# Fitting a minibinder to a DUF4352 domain-containing protein

The binder covers a face of β-strands and adjoining loops on its target, a DUF4352 domain-containing protein from Chryseobacterium. This surface mixes aliphatic side chains and tyrosines with polar and charged groups. The 72-residue minibinder meets it mainly through two helices and the loop between them.

Target sequence: MKNILLAISLIGILSSCKDNDTDSPTLPQATQTGANTGGAIVNGKIWVSKTEQSTVAALGNNTTYELVNNEYSLKIHLRNADNPSGNTIQILLVSHQDFGIGDYPLSENDQGLYYNSSKIYSTNHENMGTLTITKFDKANQIISGTFSFKAQYYYDGDTVTITDGRFDRKYQ

Starting binder: MTEYEKELQEMFFKVLDSNYPASVIRRFLKASKALLKYNAKGMSAEQLLEALKQGVTIEVSEDGEPKVIYPQ

Predicted structure:
């Protein structure tokens, strides 16, 4: 087992948060080191991912990349459990071709999501966006990138706009 | 919201927070949206998730009714 949880979390936390000790959060820098950071502007407000420190793999890191039955699955999972409007940003891509550095549209099939325990906003053909992968280091299991999208809650048509998204994650 | 819709929505949150591959999560989201769109009733949310892990898809038939397609 790689000792990623202790070393990565310590290094990433120290590198990502050194310049902010106020009550107001700031967007993390768009690093490419596997710092386990992420954030965005959600409806004009700063949203920051909090990296969960967990010894249970199922609870600790839901950002994943795998090849099963000739389908590459990529899931970007950013969580801030303290945000009642939306505690999770998630991006889901599936392809028969491998992923790499580049732009990936988010729409009906490959999706961006913003959700809490009561509402799930997702992209669709009317509310779209883009994931840009800027680093995909398979030897060190690092994926980094940026994103923006508009998403809609199915039942009432409410929308959320997510801009200036960034992430720098170790994946499983 | 019907009781089946609530059941599916509760499973949505569990699936979204899971360690399942994006392919399973995407299939569950698409199947659930199709079932909700047509107010269809196929199986429990748990039965749907187990079937979708095995590659089941949801398709809308020519009559506009959704149907569950099992892998061969």
């Amino acid at each position: 087992m790689k000792n990623i949880l202790l070393a990565i979390s310590l290094i990433g936390i120290l590198s990502s948060c050194k310049d902010n000790d106020t009550d107001s959060p700031t967007l993390p820098q768009a690093t490419q080191t596997g710092a386990n950071t992420g954030g965005a502007i959600v409806n004009g407000k700063i949203w920051v991912s909090k990296t969960e420190q967990s010894t249970v793999a199922a609870l600790g890191n839901n950002t994943t990349y795998e090849l099963v039955n000739n389908e590459y699955s990529l899931k970007i999972h950013l969580r801030n459990a303290d945000n009642p409007s939306g505690n999770t940003i998630q991006i889901l891509l599936v392809s028969h071709q491998d992923f790499g550095i580049g732009d990936y549209p988010l729409s009906e099939n490959d999706q961006g999501l913003y959700y809490n325990s009561s509402k799930i906003y997702s992209t669709n053909h009317e509310n779209m966006g883009t994931l840009t992968i800027t680093k995909f280091d398979k030897a060190n299991q690092i994926i980094s990138g940026t994103f923006s999208f508009k998403a809609q809650y199915y039942y009432d048509g409410d929308t959320v706009t997510i801009t200036d998204g960034r992430f720098d994650r170790k994946y499983q | 919201m019907t009781e089946y819709e609530k059941e599916l929505q509760e499973m949505f949150f569990k699936v979204l927070d899971s360690n399942y591959p994006a392919s399973v999560i995407r299939r569950f989201l698409k199947a659930s949206k199709a079932l909700l769109k047509y107010n269809a009733k196929g199986m429990s949310a748990e039965q749907l998730l187990e079937a979708l892990k095995q590659g089941v898809t949801i398709e809308v038939s020519e009559d506009g009714e959704p149907k569950v397609i099992y892998p061969q």

Every structure and outcome here is a computed view of the interface, with nothing measured in a lab. Each variant is made from the running best, initially the starting binder, and ranked against it. Target residues are identified as such; all others belong to the binder.

## Lys30→Ser

Is this variant predicted to bind more tightly or more loosely than the running best?

Result: Neither; it ranks about the same. Lys30, in helix 2, hydrogen-bonds to target Asn109, while the shorter serine makes no lasting contact. That bond appears dispensable.

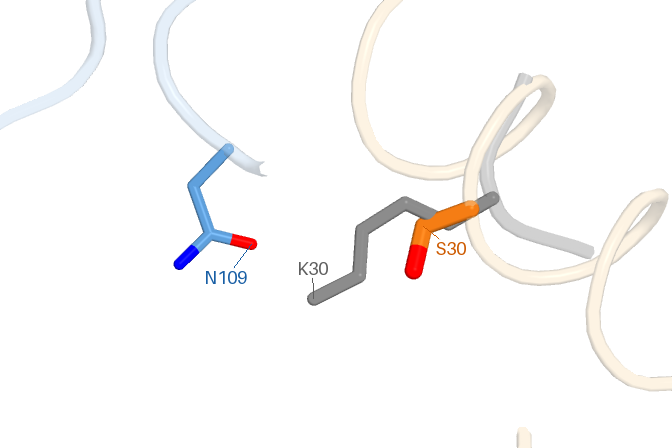
Lys30→Ser beside target Asn109, with the old side chain gray, the new one orange and target residues blue. Each close-up shows one of several predicted models, with close polar atoms joined by dashes; only those that persist from model to model count as bonds in the text.

## Asp17→Asn

Does this variant outperform the running best?

Result: No; predicted binding is on par. Removing this helix 1 charge costs the salt bridge to target Arg79 but preserves the hydrogen bond to target Tyr115. The backbone switches partners from target Asn62 to Gly60. The salt bridge seems inessential.

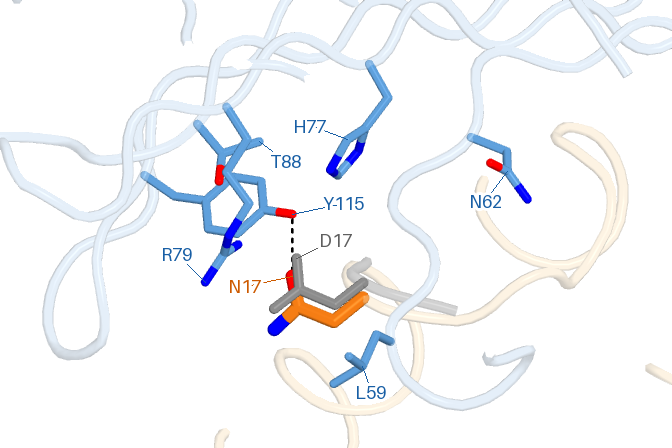
Asp17→Asn near target Asn62, Arg79 and Tyr115.

## Asn19→Asp

In which direction, if any, does binding change?

Result: No change is predicted. Both residues, in the loop between the helices, only graze the target around Ala57, Asn62 and Lys75. The added charge finds no firm partner.

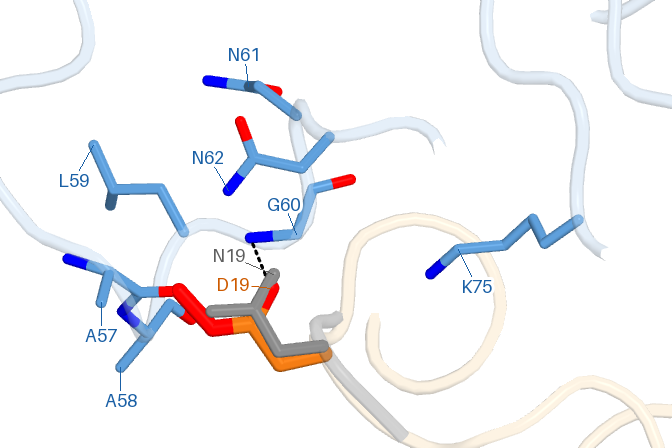
Asn19→Asp alongside target Ala57 through Asn62 and Lys75.

## Ser23→Tyr/Ile25→Gln/Arg26→Phe

Do these helix 2 replacements tighten or loosen predicted binding?

Result: Neither; the variant does about as well. Tyr23 gives up hydrogen bonds to target Ser73 and rests on target Val68. Gln25 trades packing for a hydrogen bond to target Gln90. Phe26 loses the salt bridge to target Asp110 but adds contact with target Leu92 and Leu93. Gains and losses may cancel.

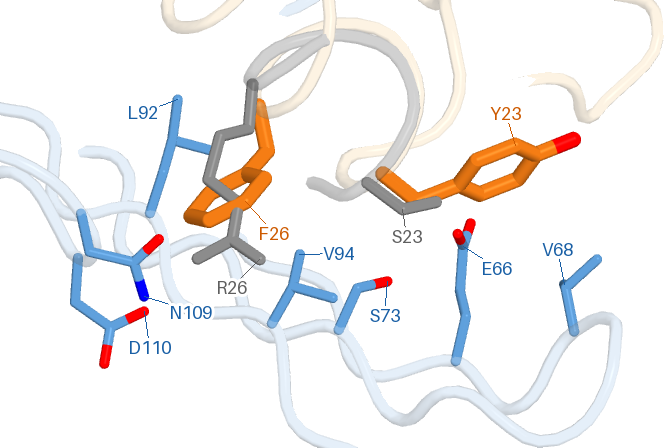
Arg26→Phe and Ser23→Tyr among target Val68, Ser73, Leu92, Val94 and Asp110.

## Pro21→Asn

Is it fair to say this variant beats the running best?

Result: No; the two are level in the prediction. In the connecting loop, asparagine keeps proline's contact with target Glu66, adds a hydrogen bond to it and touches target Ser73. Ser23 loses its side-chain bond to that serine, possibly offsetting the gain.

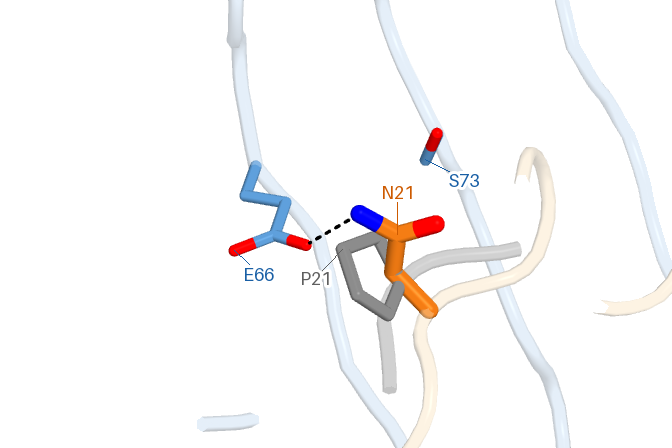
Pro21→Asn beside target Glu66 and Ser73.

## Lys33→Arg

Which way does modelled binding move?

Result: It holds steady. In helix 2, lysine's hydrogen bond to target Ser122 gives way to arginine lying against target Tyr154. The charge is conserved, and either contact seems to serve.

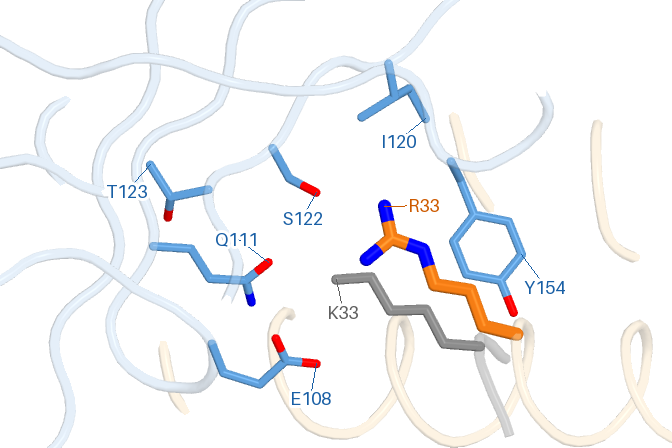
Lys33→Arg near target Ser122 and Tyr154.

## Asp17→Asn/Ser23→Leu/Lys33→Tyr

Should we expect a tighter or a looser hold on the target?

Result: Neither; predicted binding is similar. Asn17 again keeps the bond to target Tyr115 without the salt bridge. Leu23 loses the side-chain bond to target Ser73 but retains the backbone one. Tyr33 preserves the bond to target Ser122 and also leans on target Tyr154, with no net benefit for the trio.

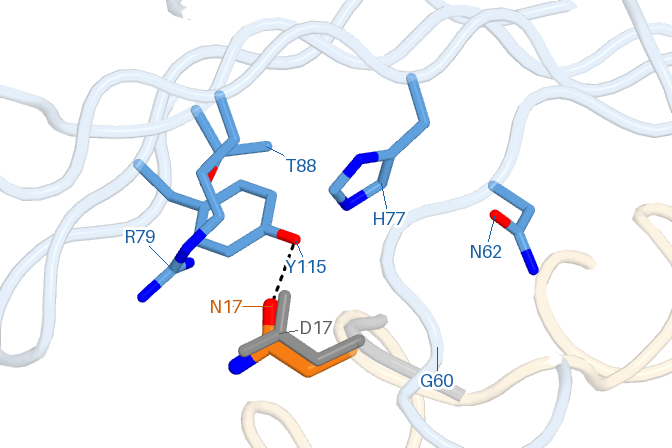
Asp17→Asn near target Asn62, Arg79 and Tyr115.

## Lys30→Leu

Does this replacement improve on the running best?

Result: No; computed binding is comparable. Leucine cannot form lysine's hydrogen bond to target Asn109 and only brushes this polar patch, which probably offers little to a hydrophobic side chain.

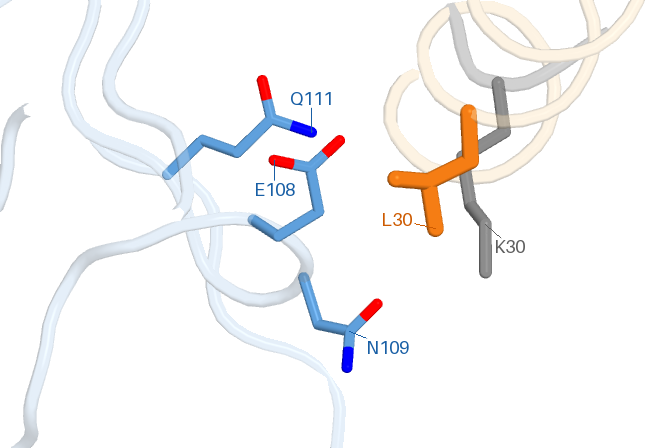
Lys30→Leu beside target Glu108, Asn109 and Gln111.

## Asn19→Glu

Does predicted affinity rise, fall or stay put?

Result: It stays about the same. Like asparagine, the longer, charged glutamate only skims target Asn62 and Lys75, forming no steady salt bridge.

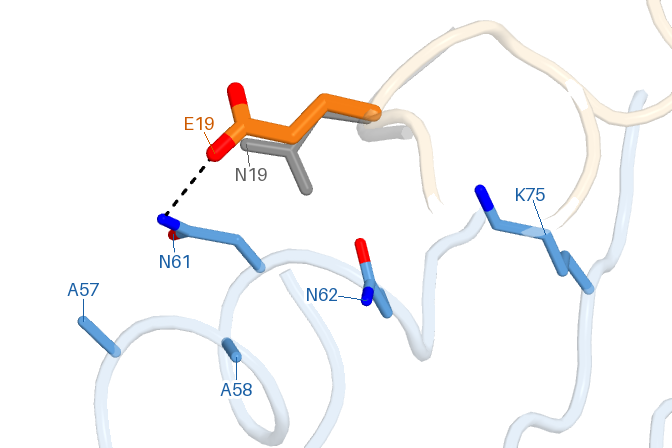
Asn19→Glu near target Ala57, Asn62 and Lys75.

## Met1→Leu

Is the modelled complex tighter or looser?

Result: Neither. At the binder's N-terminus, leucine sits against target Tyr155 as methionine does, so the two hydrophobic side chains look interchangeable.

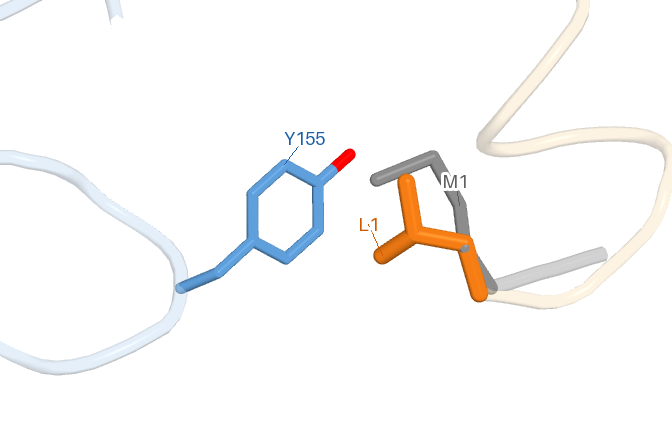
Met1→Leu beside target Tyr155.

## Ser23→Leu

Does this variant surpass the running best?

Result: No; predicted binding is on par. Leucine keeps the backbone bond to target Ser73 and the contact with target Val94. It also reaches target Val68, perhaps compensating for the lost hydroxyl bond. The starting binder remains the running best.

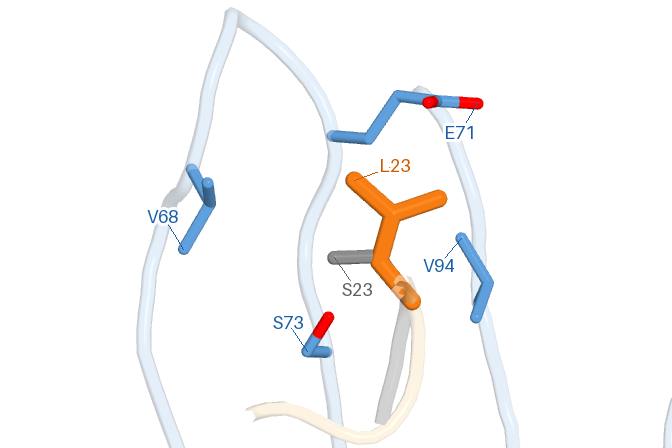
Ser23→Leu among target Val68, Glu71, Ser73 and Val94.

## Leu36→Gln

What is the direction of any change in binding?

Result: Upward; predicted binding improves, and this variant becomes the running best. Leu36, in helix 2, hardly reaches target Tyr154 and Tyr155, whereas glutamine's amide hydrogen-bonds to the latter. Elsewhere, Gln9 gains a bond to target Tyr153 and Phe13 meets target Lys119, though Leu29 leaves target Leu113. Firmer engagement of the tyrosines plausibly explains the gain.

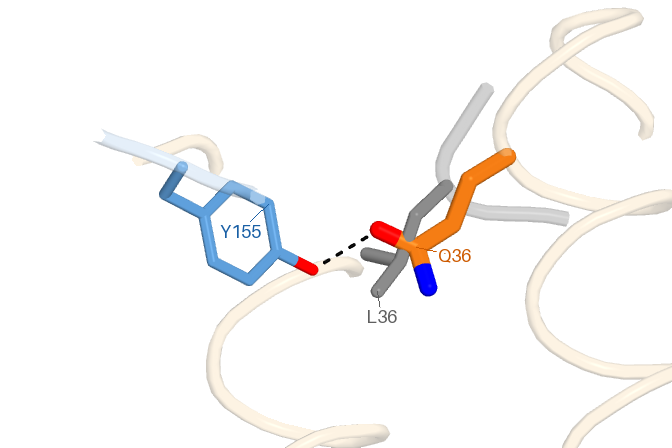
Leu36→Gln beside target Tyr155.

## Asn19→Phe

Is this variant expected to bind more tightly or more loosely?

Result: Far more loosely, and it is set aside. In the current running best, Asn19 rests on target Ala57 and hydrogen-bonds to its backbone and to target Asn62. The variant cannot be placed reliably, so its contacts are unknown. Since aspartate and glutamate are tolerated in the starting binder, a bulky nonpolar ring may be what this loop cannot accommodate.

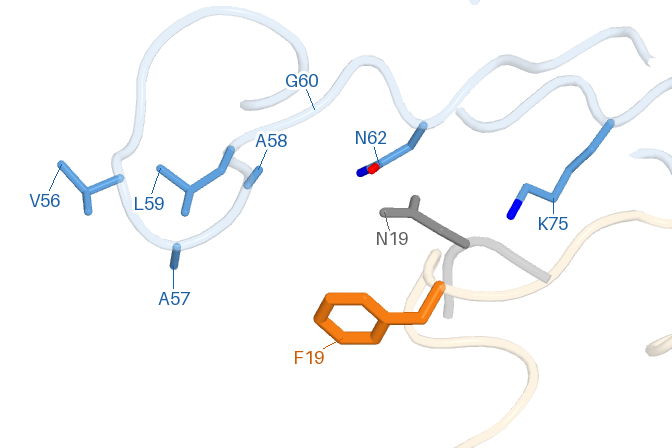
Asn19→Phe near target Ala57, Gly60, Asn62 and Lys75.

## Met1→Val/Phe13→Thr/Ile25→Trp

Does this combination outperform the running best?

Result: No; predicted binding is far worse, with no dependable bound arrangement. Beforehand, Met1 touches target Tyr155, Ile25 touches target Leu92, and Phe13, in helix 1, spreads across target Tyr115 and Ser117 through Ile120. Threonine may leave that broad patch uncovered, or tryptophan may crowd the strands, but no single replacement can be blamed.

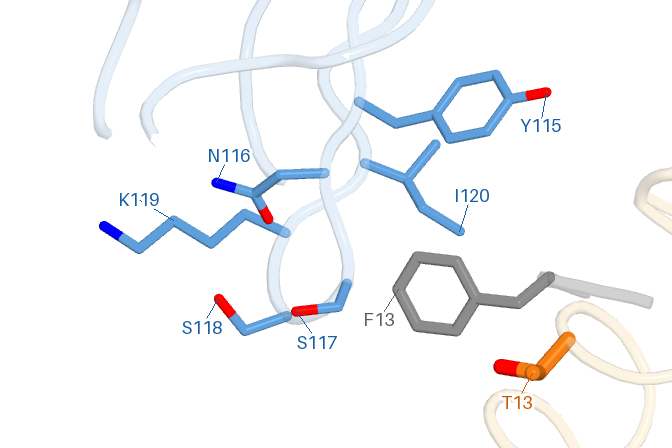
Phe13→Thr overlaid on the earlier design's pose, with target Tyr115 through Ile120.

## Arg26→Leu

Which way, if at all, does binding shift?

Result: Upward in the prediction, so Leu26 joins Gln36 in the running best. Arginine touches target Val94 and Asn109 and forms a salt bridge with target Asp110. Leucine instead nestles against target Leu92, Leu93, Val94 and Gln111, suggesting that covering this largely hydrophobic patch outweighs the charge pair. Phenylalanine reaches the same patch in an earlier variant that ties, but its two companion replacements obscure its effect.

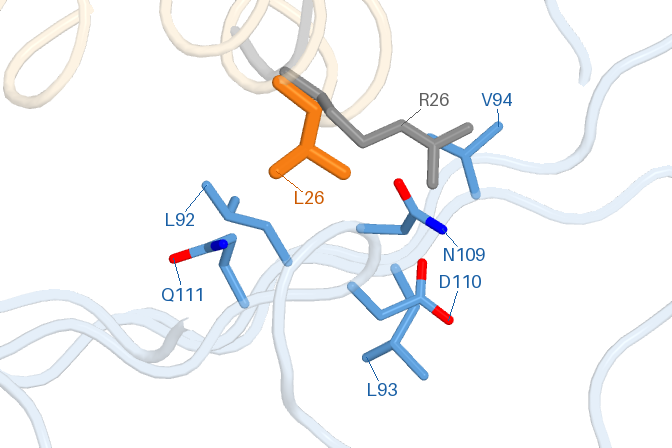
Arg26→Leu among target Leu92, Leu93, Val94, Asp110 and Gln111.

## Phe12→Glu/Gln36→Ile/Leu52→Val

Do these replacements make predicted binding tighter or looser?

Result: Tighter, and all three are carried forward. Ile36 loses the hydrogen bond to target Tyr155 but lies against both that ring and target Tyr154, which Lys33 now also touches. Glu12, in helix 1, largely gives up phenylalanine's contacts with target Leu113 and Ile120. Position 52, in helix 3, has no stable contact before or after. Better packing on the tyrosines is one possible reason, though the contributions cannot be separated.

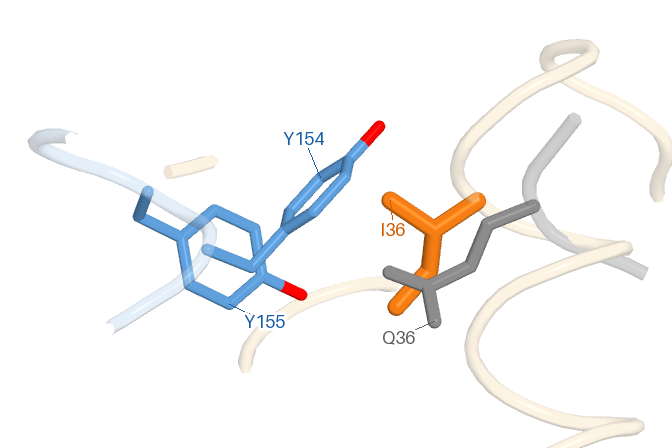
Gln36→Ile beside target Tyr154 and Tyr155.

## Met1→Trp/Leu16→Tyr/Ser23→Ala

Does this variant come out ahead of the running best?

Result: No; it is predicted to bind more weakly and is dropped. Trp1 loses contact with target Tyr155, and Ala23 lacks the side-chain bond to target Ser73. In helix 1, Tyr16 stops packing against target Tyr115, instead touching target Leu92 and hydrogen-bonding to target Gln111. Leu23 also lacks the hydroxyl and is tolerated, which tentatively points toward position 1 or 16.

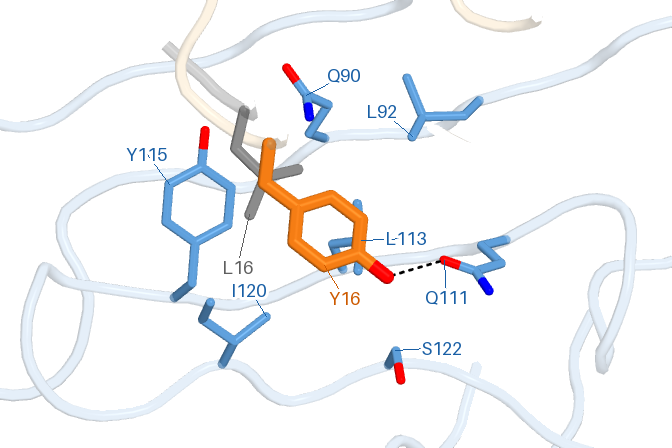
Leu16→Tyr among target Gln90, Leu92, Gln111, Leu113, Tyr115 and Ile120.

## Lys14→Glu/Asn19→Asp/Lys33→Arg

In which direction does computed affinity move?

Result: In neither, so the running best stands. Position 14, in helix 1, has no lasting target contact with either charge. Asp19 loses asparagine's contact with target Gly60 and only grazes target Lys75, while Arg33 rests on target Tyr154 as lysine does.

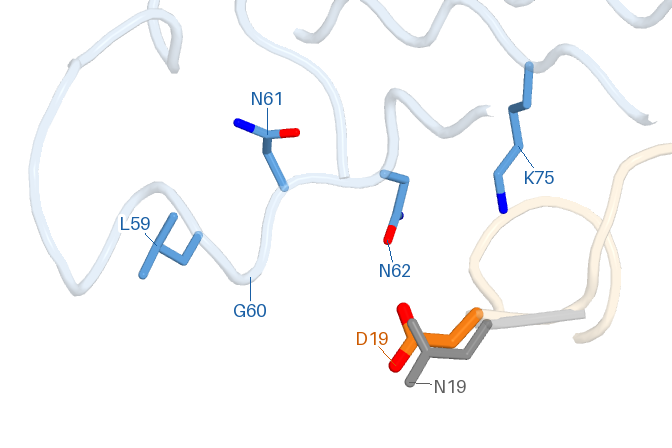
Asn19→Asp near target Gly60, Asn62 and Lys75.

## Phe12→Glu/Arg26→Leu/Leu36→Ile/Leu52→Val

The overall best design differs from the start by these replacements. It ranks far above the start in predicted binding, and its interface is modelled with confidence.

Final binder: MTEYEKELQEMEFKVLDSNYPASVILRFLKASKALIKYNAKGMSAEQLLEAVKQGVTIEVSEDGEPKVIYPQ

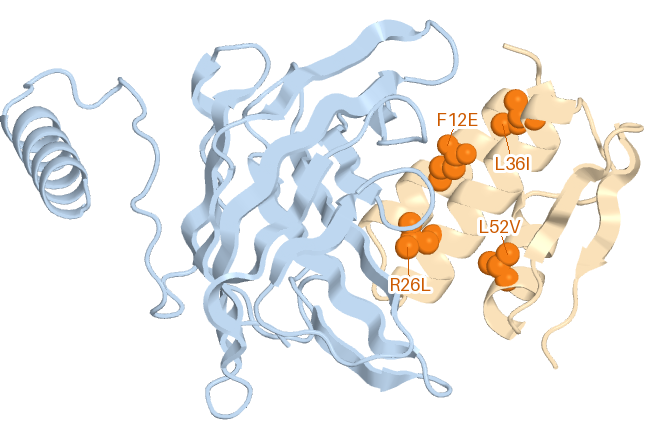
The whole final complex, with the target pale blue, the binder pale orange and side chains that differ from the start as orange spheres.

## What this target wants from a binder

The predictions favor a hydrophobic center. Aromatic Phe13 and aliphatic Leu16 cover the region around target Tyr115 and Ile120, while Ala22, Ile25 and Leu26 gather on target Leu92. The preference for leucine over arginine at position 26 is shown by a single replacement; the other roles are inferred mainly from contacts.

Target Tyr153 through Tyr155 offer another foothold, engaged by Met1, Glu5, Gln9, Lys33 and Ile36. Position 36 seems to need a side chain that reaches the tyrosines, through either glutamine's hydrogen bond or isoleucine's packing, the latter seen only in combination.

Polar contacts complete the interface: Asp17 bonds to target Tyr115 and Arg79, the loop backbone to target Lys75, Ser23 to target Ser73, and Arg27 to target Glu71. Positions 17, 21, 30 and 33 accept the alternatives tried without benefit, as position 23 accepts leucine.

The predictions favor keeping position 19 polar and avoiding phenylalanine there. They also disfavor the combinations that shrink Phe13 while enlarging Ile25, or that put large aromatics at both positions 1 and 16, although each of those variants carries a further replacement.